# A nanobody against the phage P21 head decoration protein

Target, the head decoration protein of Enterobacteria phage P21: MVTKTITEQRAEVRIFAGNDPAHTATGSSGISSPTPALTPLMLDEATGKLVVWDGQKAGSAVGILVLPLEGTETALTYYKSGTFATEAIHWPESVDEHKKANAFAGSALSHAALP

Starting nanobody (VHH): AVQLQASGGGFVQPGGSLRLSCAASGFTFSIYSMGWFRQAPGKEREFVSAIGWRRDPTYYADSVKGRFTISRDNSKNTVYLQMNSLRAEDTATYYCARFPGLELEEMRNPDGADVWGQGTQVTVSS

Here is the predicted structure of the unmutated complex.
């Protein structure tokens, strides 16, 4: 078939499921191991630093990591607003579905399945 | 030191095949997207292919789709480009690149890369 050039619907990585602004901020990093972009973040109550969201409490995720980290950085950039594709977010293993659905409840972040 | 080492270029006749390799070091390879660009003399560097880190989604320029295949082996910290059915228009210096972002538009744009390898020359001529 000569028309293979149409093939690409280009399987794009889409990270947003909405058009609302995805604003960023910088914070102190408590992350000590390699961590991929789009990992949900929470505040560590003891240190006040941003760490990987552990999936234990709905509404406790306060950000989404913008760039990958090696785990040696003292600062990180995170999204503080926007609607992200649920499929693109790097969720904790075996997270409860209601805690996942409401991970960012009360913040300017949300997520939804891609249309 | 973060480095990308591209290799595998050479001379080949039209219709032939080559496999490019890009060995990575100095960073956690498995959490970065990777890509290939090419540049012919007098032309801008253009996107060829990219591969994501999560579930290894693959992307191709229309001009190479069906002929080129990108892959990665995280155990070897290496990204590959298998080039089949080569044409004269594929003649270029091929560069591998690392992308911290996840969006295709960033991976299609040379400015989206934060690390570049040195090029490896591919020449397709009869």
């Amino acid at each position: 078939m000569v028309t293979k050039t149409i093939t690409e619907q280009r399987a794009e990585v889409r990270i947003f499921a909405g058009n609302d602004p995805a604003h960023t901020a910088t914070g102190s990093s408590g992350i000590s191991s390699p961590t991929p972009a789009l990992t949900p973040l929470m505040l560590d109550e003891a240190t006040g630093k941003l760490v990987v969201w552990d999936g234990q409490k709905a509404g406790s995720a306060v950000g989404i990591l913008v760039l990958p980290l090696e785990g040696t950085e003292t600062a990180l950039t995170y999204y503080k607003s926007g609607t992200f594709a649920t499929e693109a977010i790097h969720w904790p293993e075996s997270v409860d579905e209601h805690k996942k659905a409401n991970a960012f409840a009360g913040s300017a972040l949300s997520h939804a399945a891609l249309p | 030191a973060v480095q990308l080492q591209a290799s595998g270029g050479g001379f080949v006749q039209p219709g032939g095949s080559l496999r490019l390799s890009c060995a990575a070091s100095g960073f956690t390879f498995s959490i970065y997207s990777m890509g290939w660009f090419r540049q012919a003399p007098g032309k801008e560097r253009e996107f060829v292919s990219a591969i994501g880190w999560r579930r290894d989604p693959t992307y191709y320029a229309d001009s190479v789709k069906g002929r080129f295949t990108i892959s990665r082996d995280n155990s070897k910290n290496t990204v590959y480009l298998q080039m089949n059915s080569l044409r004269a228009e594929d003649t270029a210096t091929y560069y591998c690149a690392r992308f911290p972002g996840l969006e295709l538009e960033e991976m299609r744009n040379p400015d989206g890369a934060d690390v570049w390898g040195q090029g490896t020359q591919v020449t397709v001529s009869s």

The site consists mostly of target loops, around I15, P34–L38, L67–E70 and H90, along with the helical target residue E12. Below, target residues are labelled as such, and all others belong to the binder. Numbering is sequential along each chain, not by an antibody scheme. All structures and binding outcomes are computed, not measured. Each variant is made from, and compared with, the incumbent, the best design so far.

## CDR2 and its neighbouring loops

R54S+R108L+N109S replaces an arginine that hydrogen-bonds to the backbone of target A88 and I89, plus two CDR3 residues without lasting contacts. Predicted affinity is about unchanged, so the starting design remains the incumbent. S54 loses contact, but the pose shifts and L108 meets target I6 and R10, which may compensate.

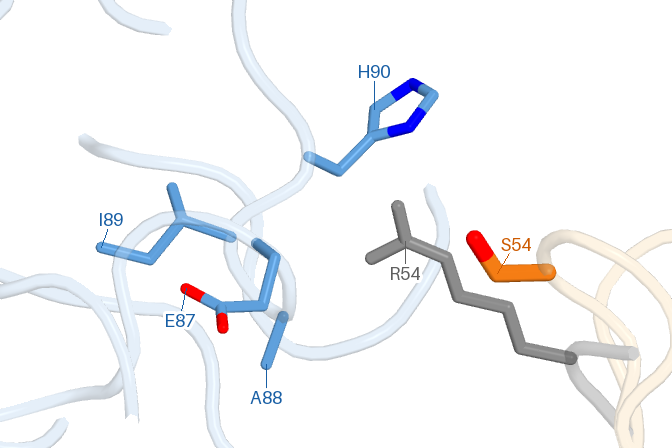
R54S beside target E87–H90, with the old side chain gray, the new one orange and target residues blue. In every panel, a dashed line is a polar contact in that particular model; some don't hold up in repeat predictions, and the text doesn't count them.

Y32H+R54W+P57V changes the same arginine, along with Y32, which rests on target P68, and P57, which grazes target V13. Predicted affinity probably falls. H32 keeps its contact, V57 meets target E12, and W54 covers target A88–H90. W53 loses target H90, perhaps crowded out by the second tryptophan.

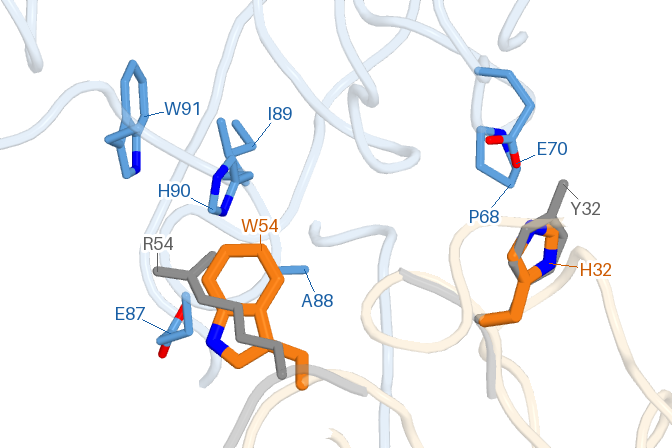
R54W and Y32H with target P68, E70 and E87–W91.

## Around target P34, P36 and P68

I31F+Y32F+P100V alters I31, nestled among target P34, P36 and P68, together with Y32 on target P68 and P100 on target L67. Predicted affinity falls sharply. The binder can no longer be placed reliably, so contacts cannot explain the loss, though phenylalanine may fit poorly among the prolines.

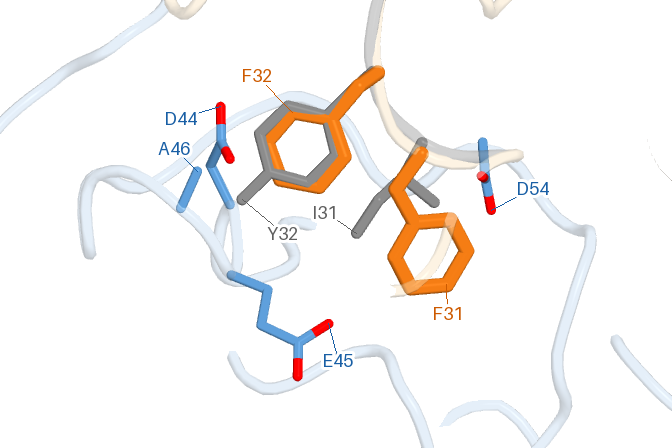
I31F and Y32F near target D44–A46 and D54, with the old binder laid onto the new pose.

In I31Q+E103F, that isoleucine changes alongside E103, which lies against target I15. The pair is predicted to impair binding severely, and no dependable pose emerges. A polar glutamine may suit the nonpolar proline rings badly, but either mutation could be responsible.

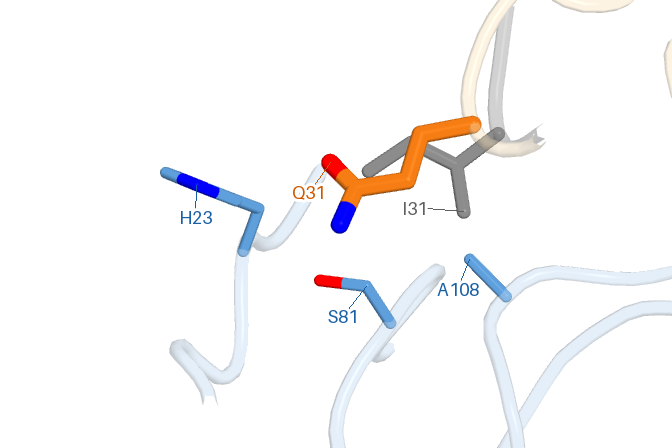
I31Q near target H23, S81 and A108, with the old binder laid onto the new pose.

## The target's N-terminal stretch and the CDR1 patch

P57T+Y59N replaces a proline grazing target V13 and a tyrosine that lies along target A11–V13, hydrogen-bonding to the backbone. Predicted affinity holds about level. T57 settles against target V13, N59 reaches target R10, and K65 bonds to the backbone of target Q9, possibly offsetting the lost ring.

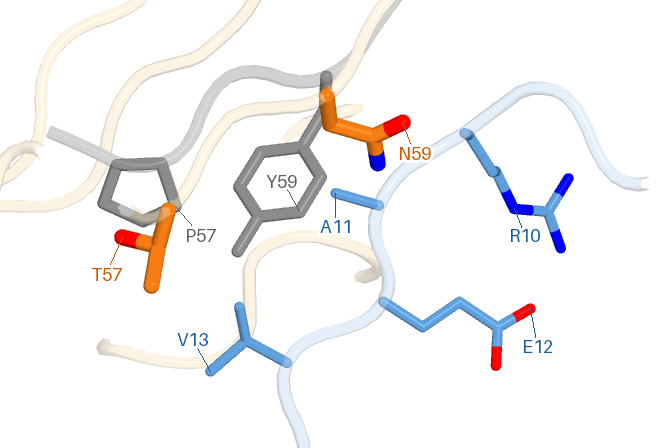
Y59N and P57T with target R10–V13.

I31V+R54I+E105Y trims the isoleucine among the target prolines, removes R54's bonds to the target backbone, and replaces a negative charge near target E12. A large fall in predicted affinity follows. The pose is too uncertain to show why, and any relief of charge repulsion appears outweighed.

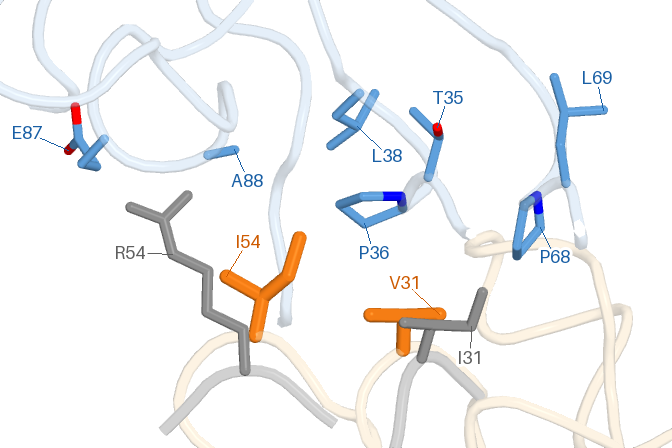
I31V and R54I with target T35, P36, L38, P68, L69, E87 and A88.

T28K+Y32W+M107W enlarges three residues: T28, which touches target P34 and hydrogen-bonds to target E70 through both backbone and side chain; Y32, on target P68; and M107, which has no stable partner. Predicted affinity falls steeply. The binder's placement is unresolved, but added bulk in CDR1 may cost more than a lysine near a glutamate can repay.

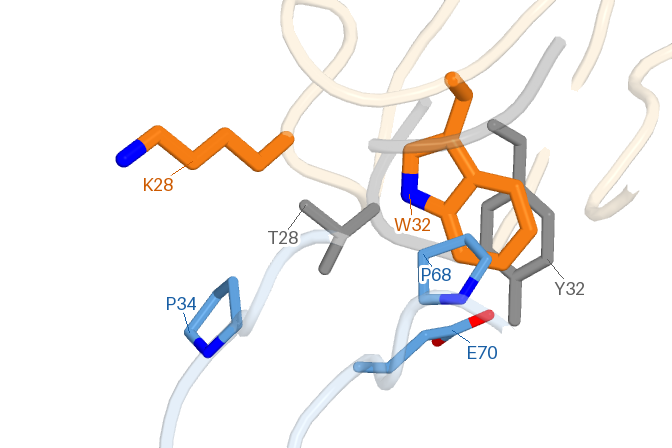
T28K and Y32W with target P34, P68 and E70.

R54G+Y59I removes two side chains that bond to the target backbone, at target A88 and I89 and at target A11 and V13. This is predicted to impair binding. G54 has no lasting contact and I59 only brushes target E8. The pose shifts, separating I31 from target P34 and W53 from target H90, losses that new hydrogen bonds from R55 and D56 apparently cannot cover.

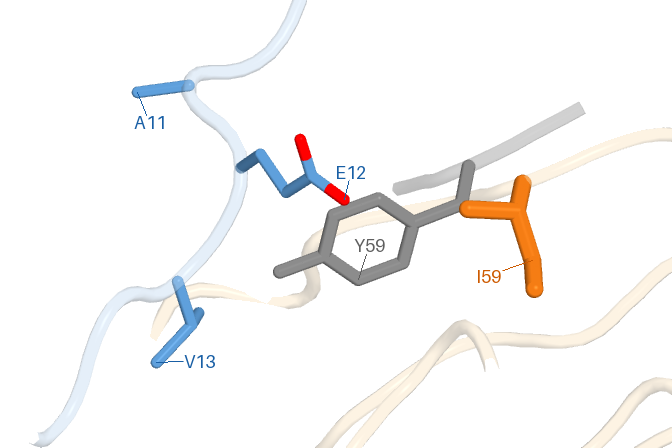
Y59I with target A11–V13.

T28Y changes only the threonine that touches target P34 and bonds to target E70. Predicted affinity falls. Y28 leans on both and keeps the backbone hydrogen bond, but the side-chain bond is gone. Threonine's hydroxyl probably matters, since a new bond from Y32 to target E70 does not rescue the variant.

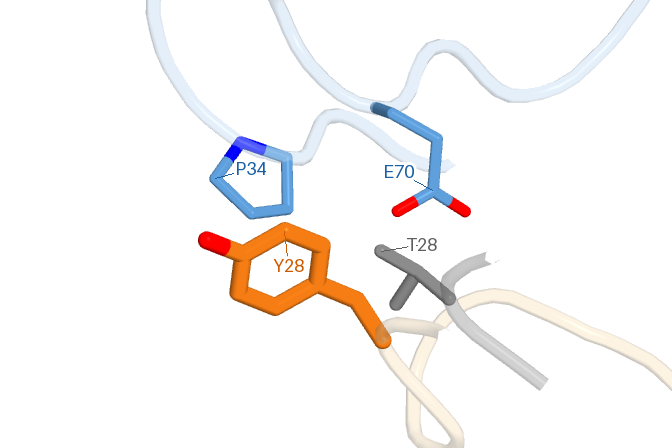
T28Y with target P34 and E70.

## CDR3 and CDR2, from target I15 to H90

W53N+E103I replaces the tryptophan on target P36 and H90 and the glutamate on target I15. There is little change in predicted affinity. N53 only skims target P36, but in a shifted pose I103 finds target I6 and V13 while R54 engages target H90, perhaps an even trade.

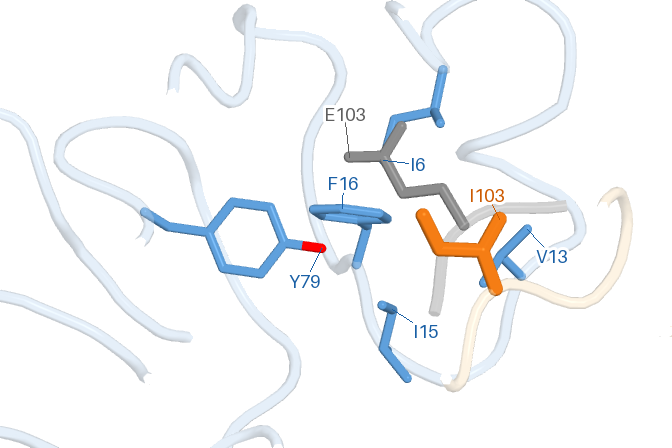
E103I with target I6, V13, I15, F16 and Y79.

R54S+E103P changes the arginine bonded to target A88 and I89, and again the glutamate on target I15. It is predicted to impair binding, with some doubt. P103 stays on target I15 and S54 grazes target H90. The pose moves, however, and L102 leaves target L38, possibly because proline constrains the CDR3 backbone.

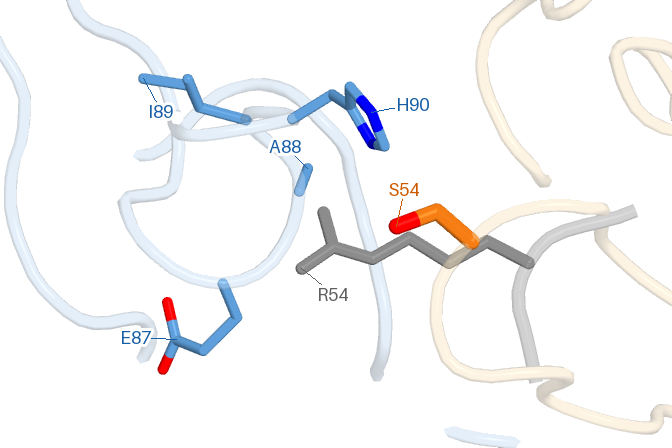
R54S with target E87–H90.

L102V+L104V shortens two leucines, the first on target A37 and L38, the second on target E12. Predicted affinity rises, and this variant becomes the incumbent. V102 sits against target I15 and L38, V104 hardly reaches target E12, and E105 is no longer close to that like charge. A snugger hydrophobic fit and less repulsion are both plausible, and neither mutation can be credited alone.

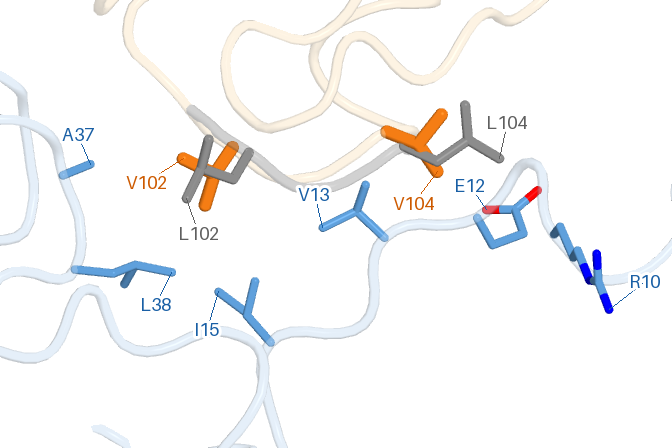
L102V and L104V with target R10, E12, V13, I15, A37 and L38.

## The flanks at target V13 and E70

P57N replaces a proline that, in the new incumbent, rests on target V13. Predicted affinity stays much the same, and the mutation is not kept. N57 has no lasting contact, but a shifted pose brings Y59 to target R14, which may balance the loss.

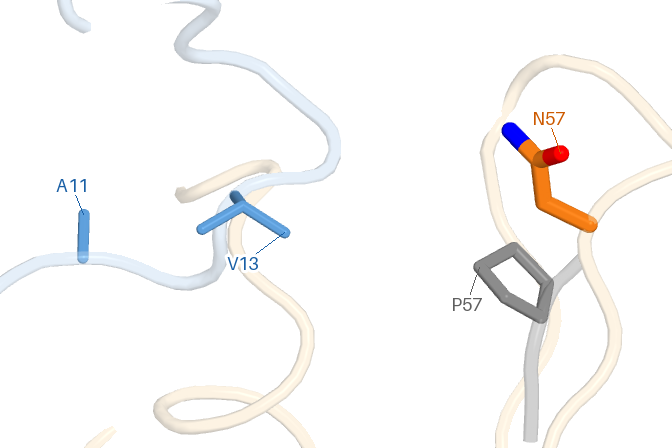
P57N with target A11 and V13.

T28N puts an amide in place of the threonine at target P34 and E70. It is predicted to impair binding greatly. N28 still touches both and hydrogen-bonds to target E70, but its backbone bond disappears. Taken with T28Y, this suggests that the two kinds of bond are needed together, although the contacts hardly explain so large a loss.

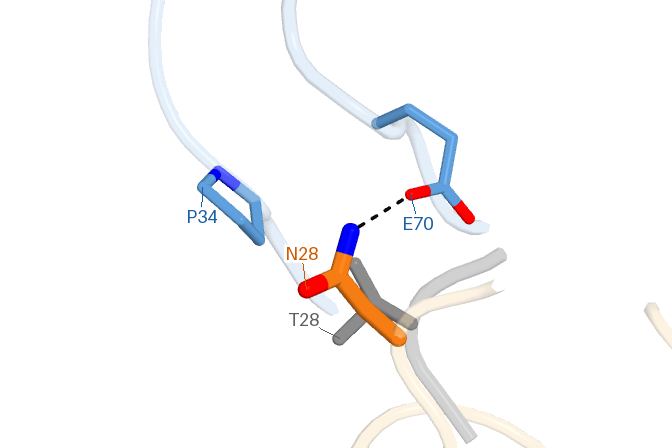
T28N with target P34 and E70.

G52R+E103L changes a glycine with no stable contact and the glutamate on target I15. Predicted affinity falls. R52 bonds to the backbone of target V13 and L103 keeps target I15, but P100 leaves target L67 and E105 again approaches target E12. Renewed repulsion may contribute.

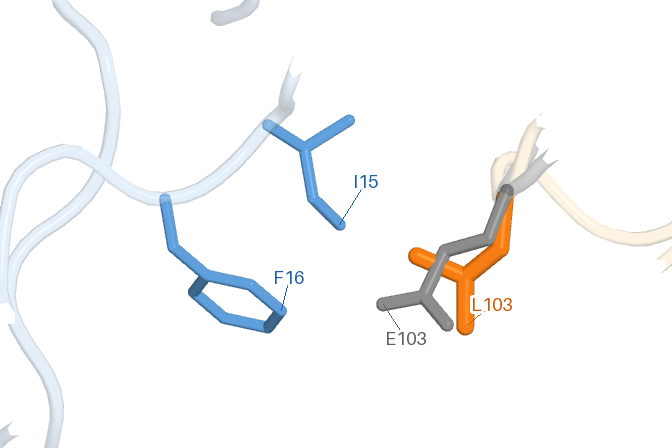
E103L with target I15 and F16.

## The CDR2 edge and the CDR3 periphery

R54N+F99L+N109S replaces R54, which in the incumbent only brushes target E87–H90, and two CDR3 residues with no lasting target contact. The combination is predicted to improve binding and becomes the incumbent. None of the new side chains holds the target, while I31 gains target T35 and P100 loses target L67. These contacts do not explain the gain, which may reflect loop shape.

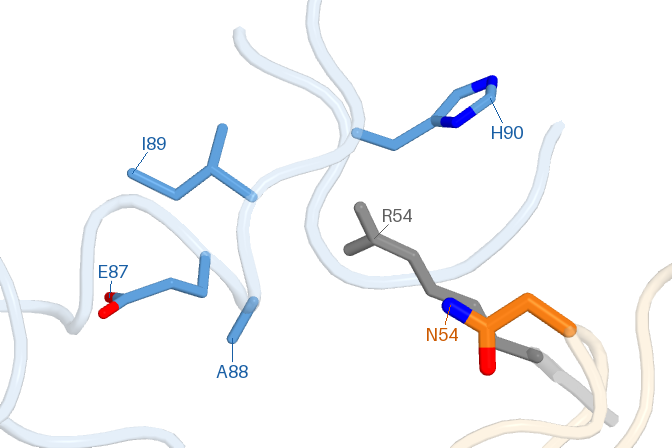
R54N with target E87–H90.

Y59L removes the ring that lies on target E12 and V13 and bonds to the latter's backbone. Predicted affinity rises slightly, and the mutation is carried forward. L59 makes no stable contact, P57 moves from target V13 to R14, and V102 adds target A37. Releasing the tyrosine may let CDR3 seat better in this background.

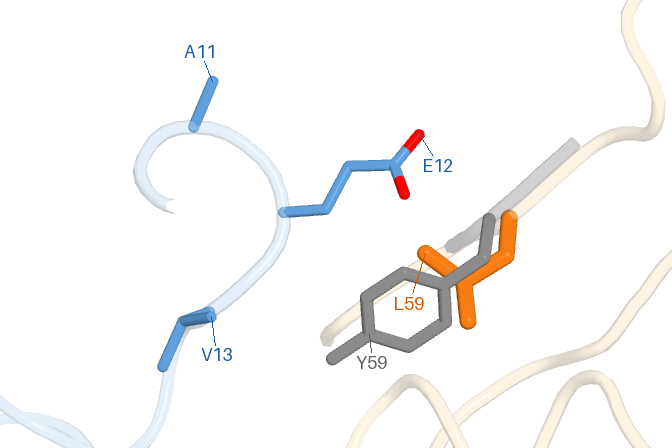
Y59L with target A11–V13.

## The whole interface

The best design overall is R54N+Y59L+F99L+L102V+L104V+N109S, with a confidently modelled interface and predicted affinity far above that of the start.

Its sequence: AVQLQASGGGFVQPGGSLRLSCAASGFTFSIYSMGWFRQAPGKEREFVSAIGWNRDPTLYADSVKGRFTISRDNSKNTVYLQMNSLRAEDTATYYCARLPGVEVEEMRSPDGADVWGQGTQVTVSS

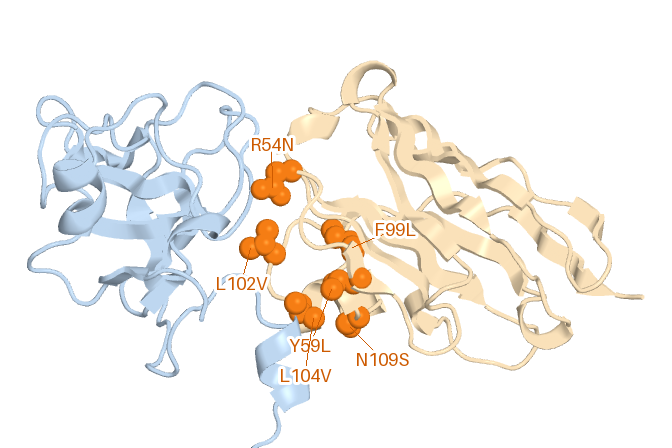
The final complex, with the target pale blue, the binder pale orange and side chains that differ from the start as orange spheres.

The predictions favor keeping CDR1's contacts intact. Position 28 wants threonine, lying on target P34 and bonding to target E70 through backbone and side chain. I31 supplies a branched hydrophobe against target P34–P36 and P68, with the Y32 ring alongside. Variants changing 31 or 32 fare poorly, though neither position is tested alone.

In CDR3, they favor P100 on target P68, a compact hydrophobe at 102 against target I15, A37 and L38, and an accompanying valine at 104. Glutamate suits 103, touching target I15 and F16 and hydrogen-bonding to target Y79. In CDR2, W53 covers target P36 and H90 and P57 meets target R14, though both tolerate some substitution, and positions 54 and 59 need no direct contact. The predictions argue against adding bulk to CDR1 and, more tentatively, against bringing a negative charge close to target E12.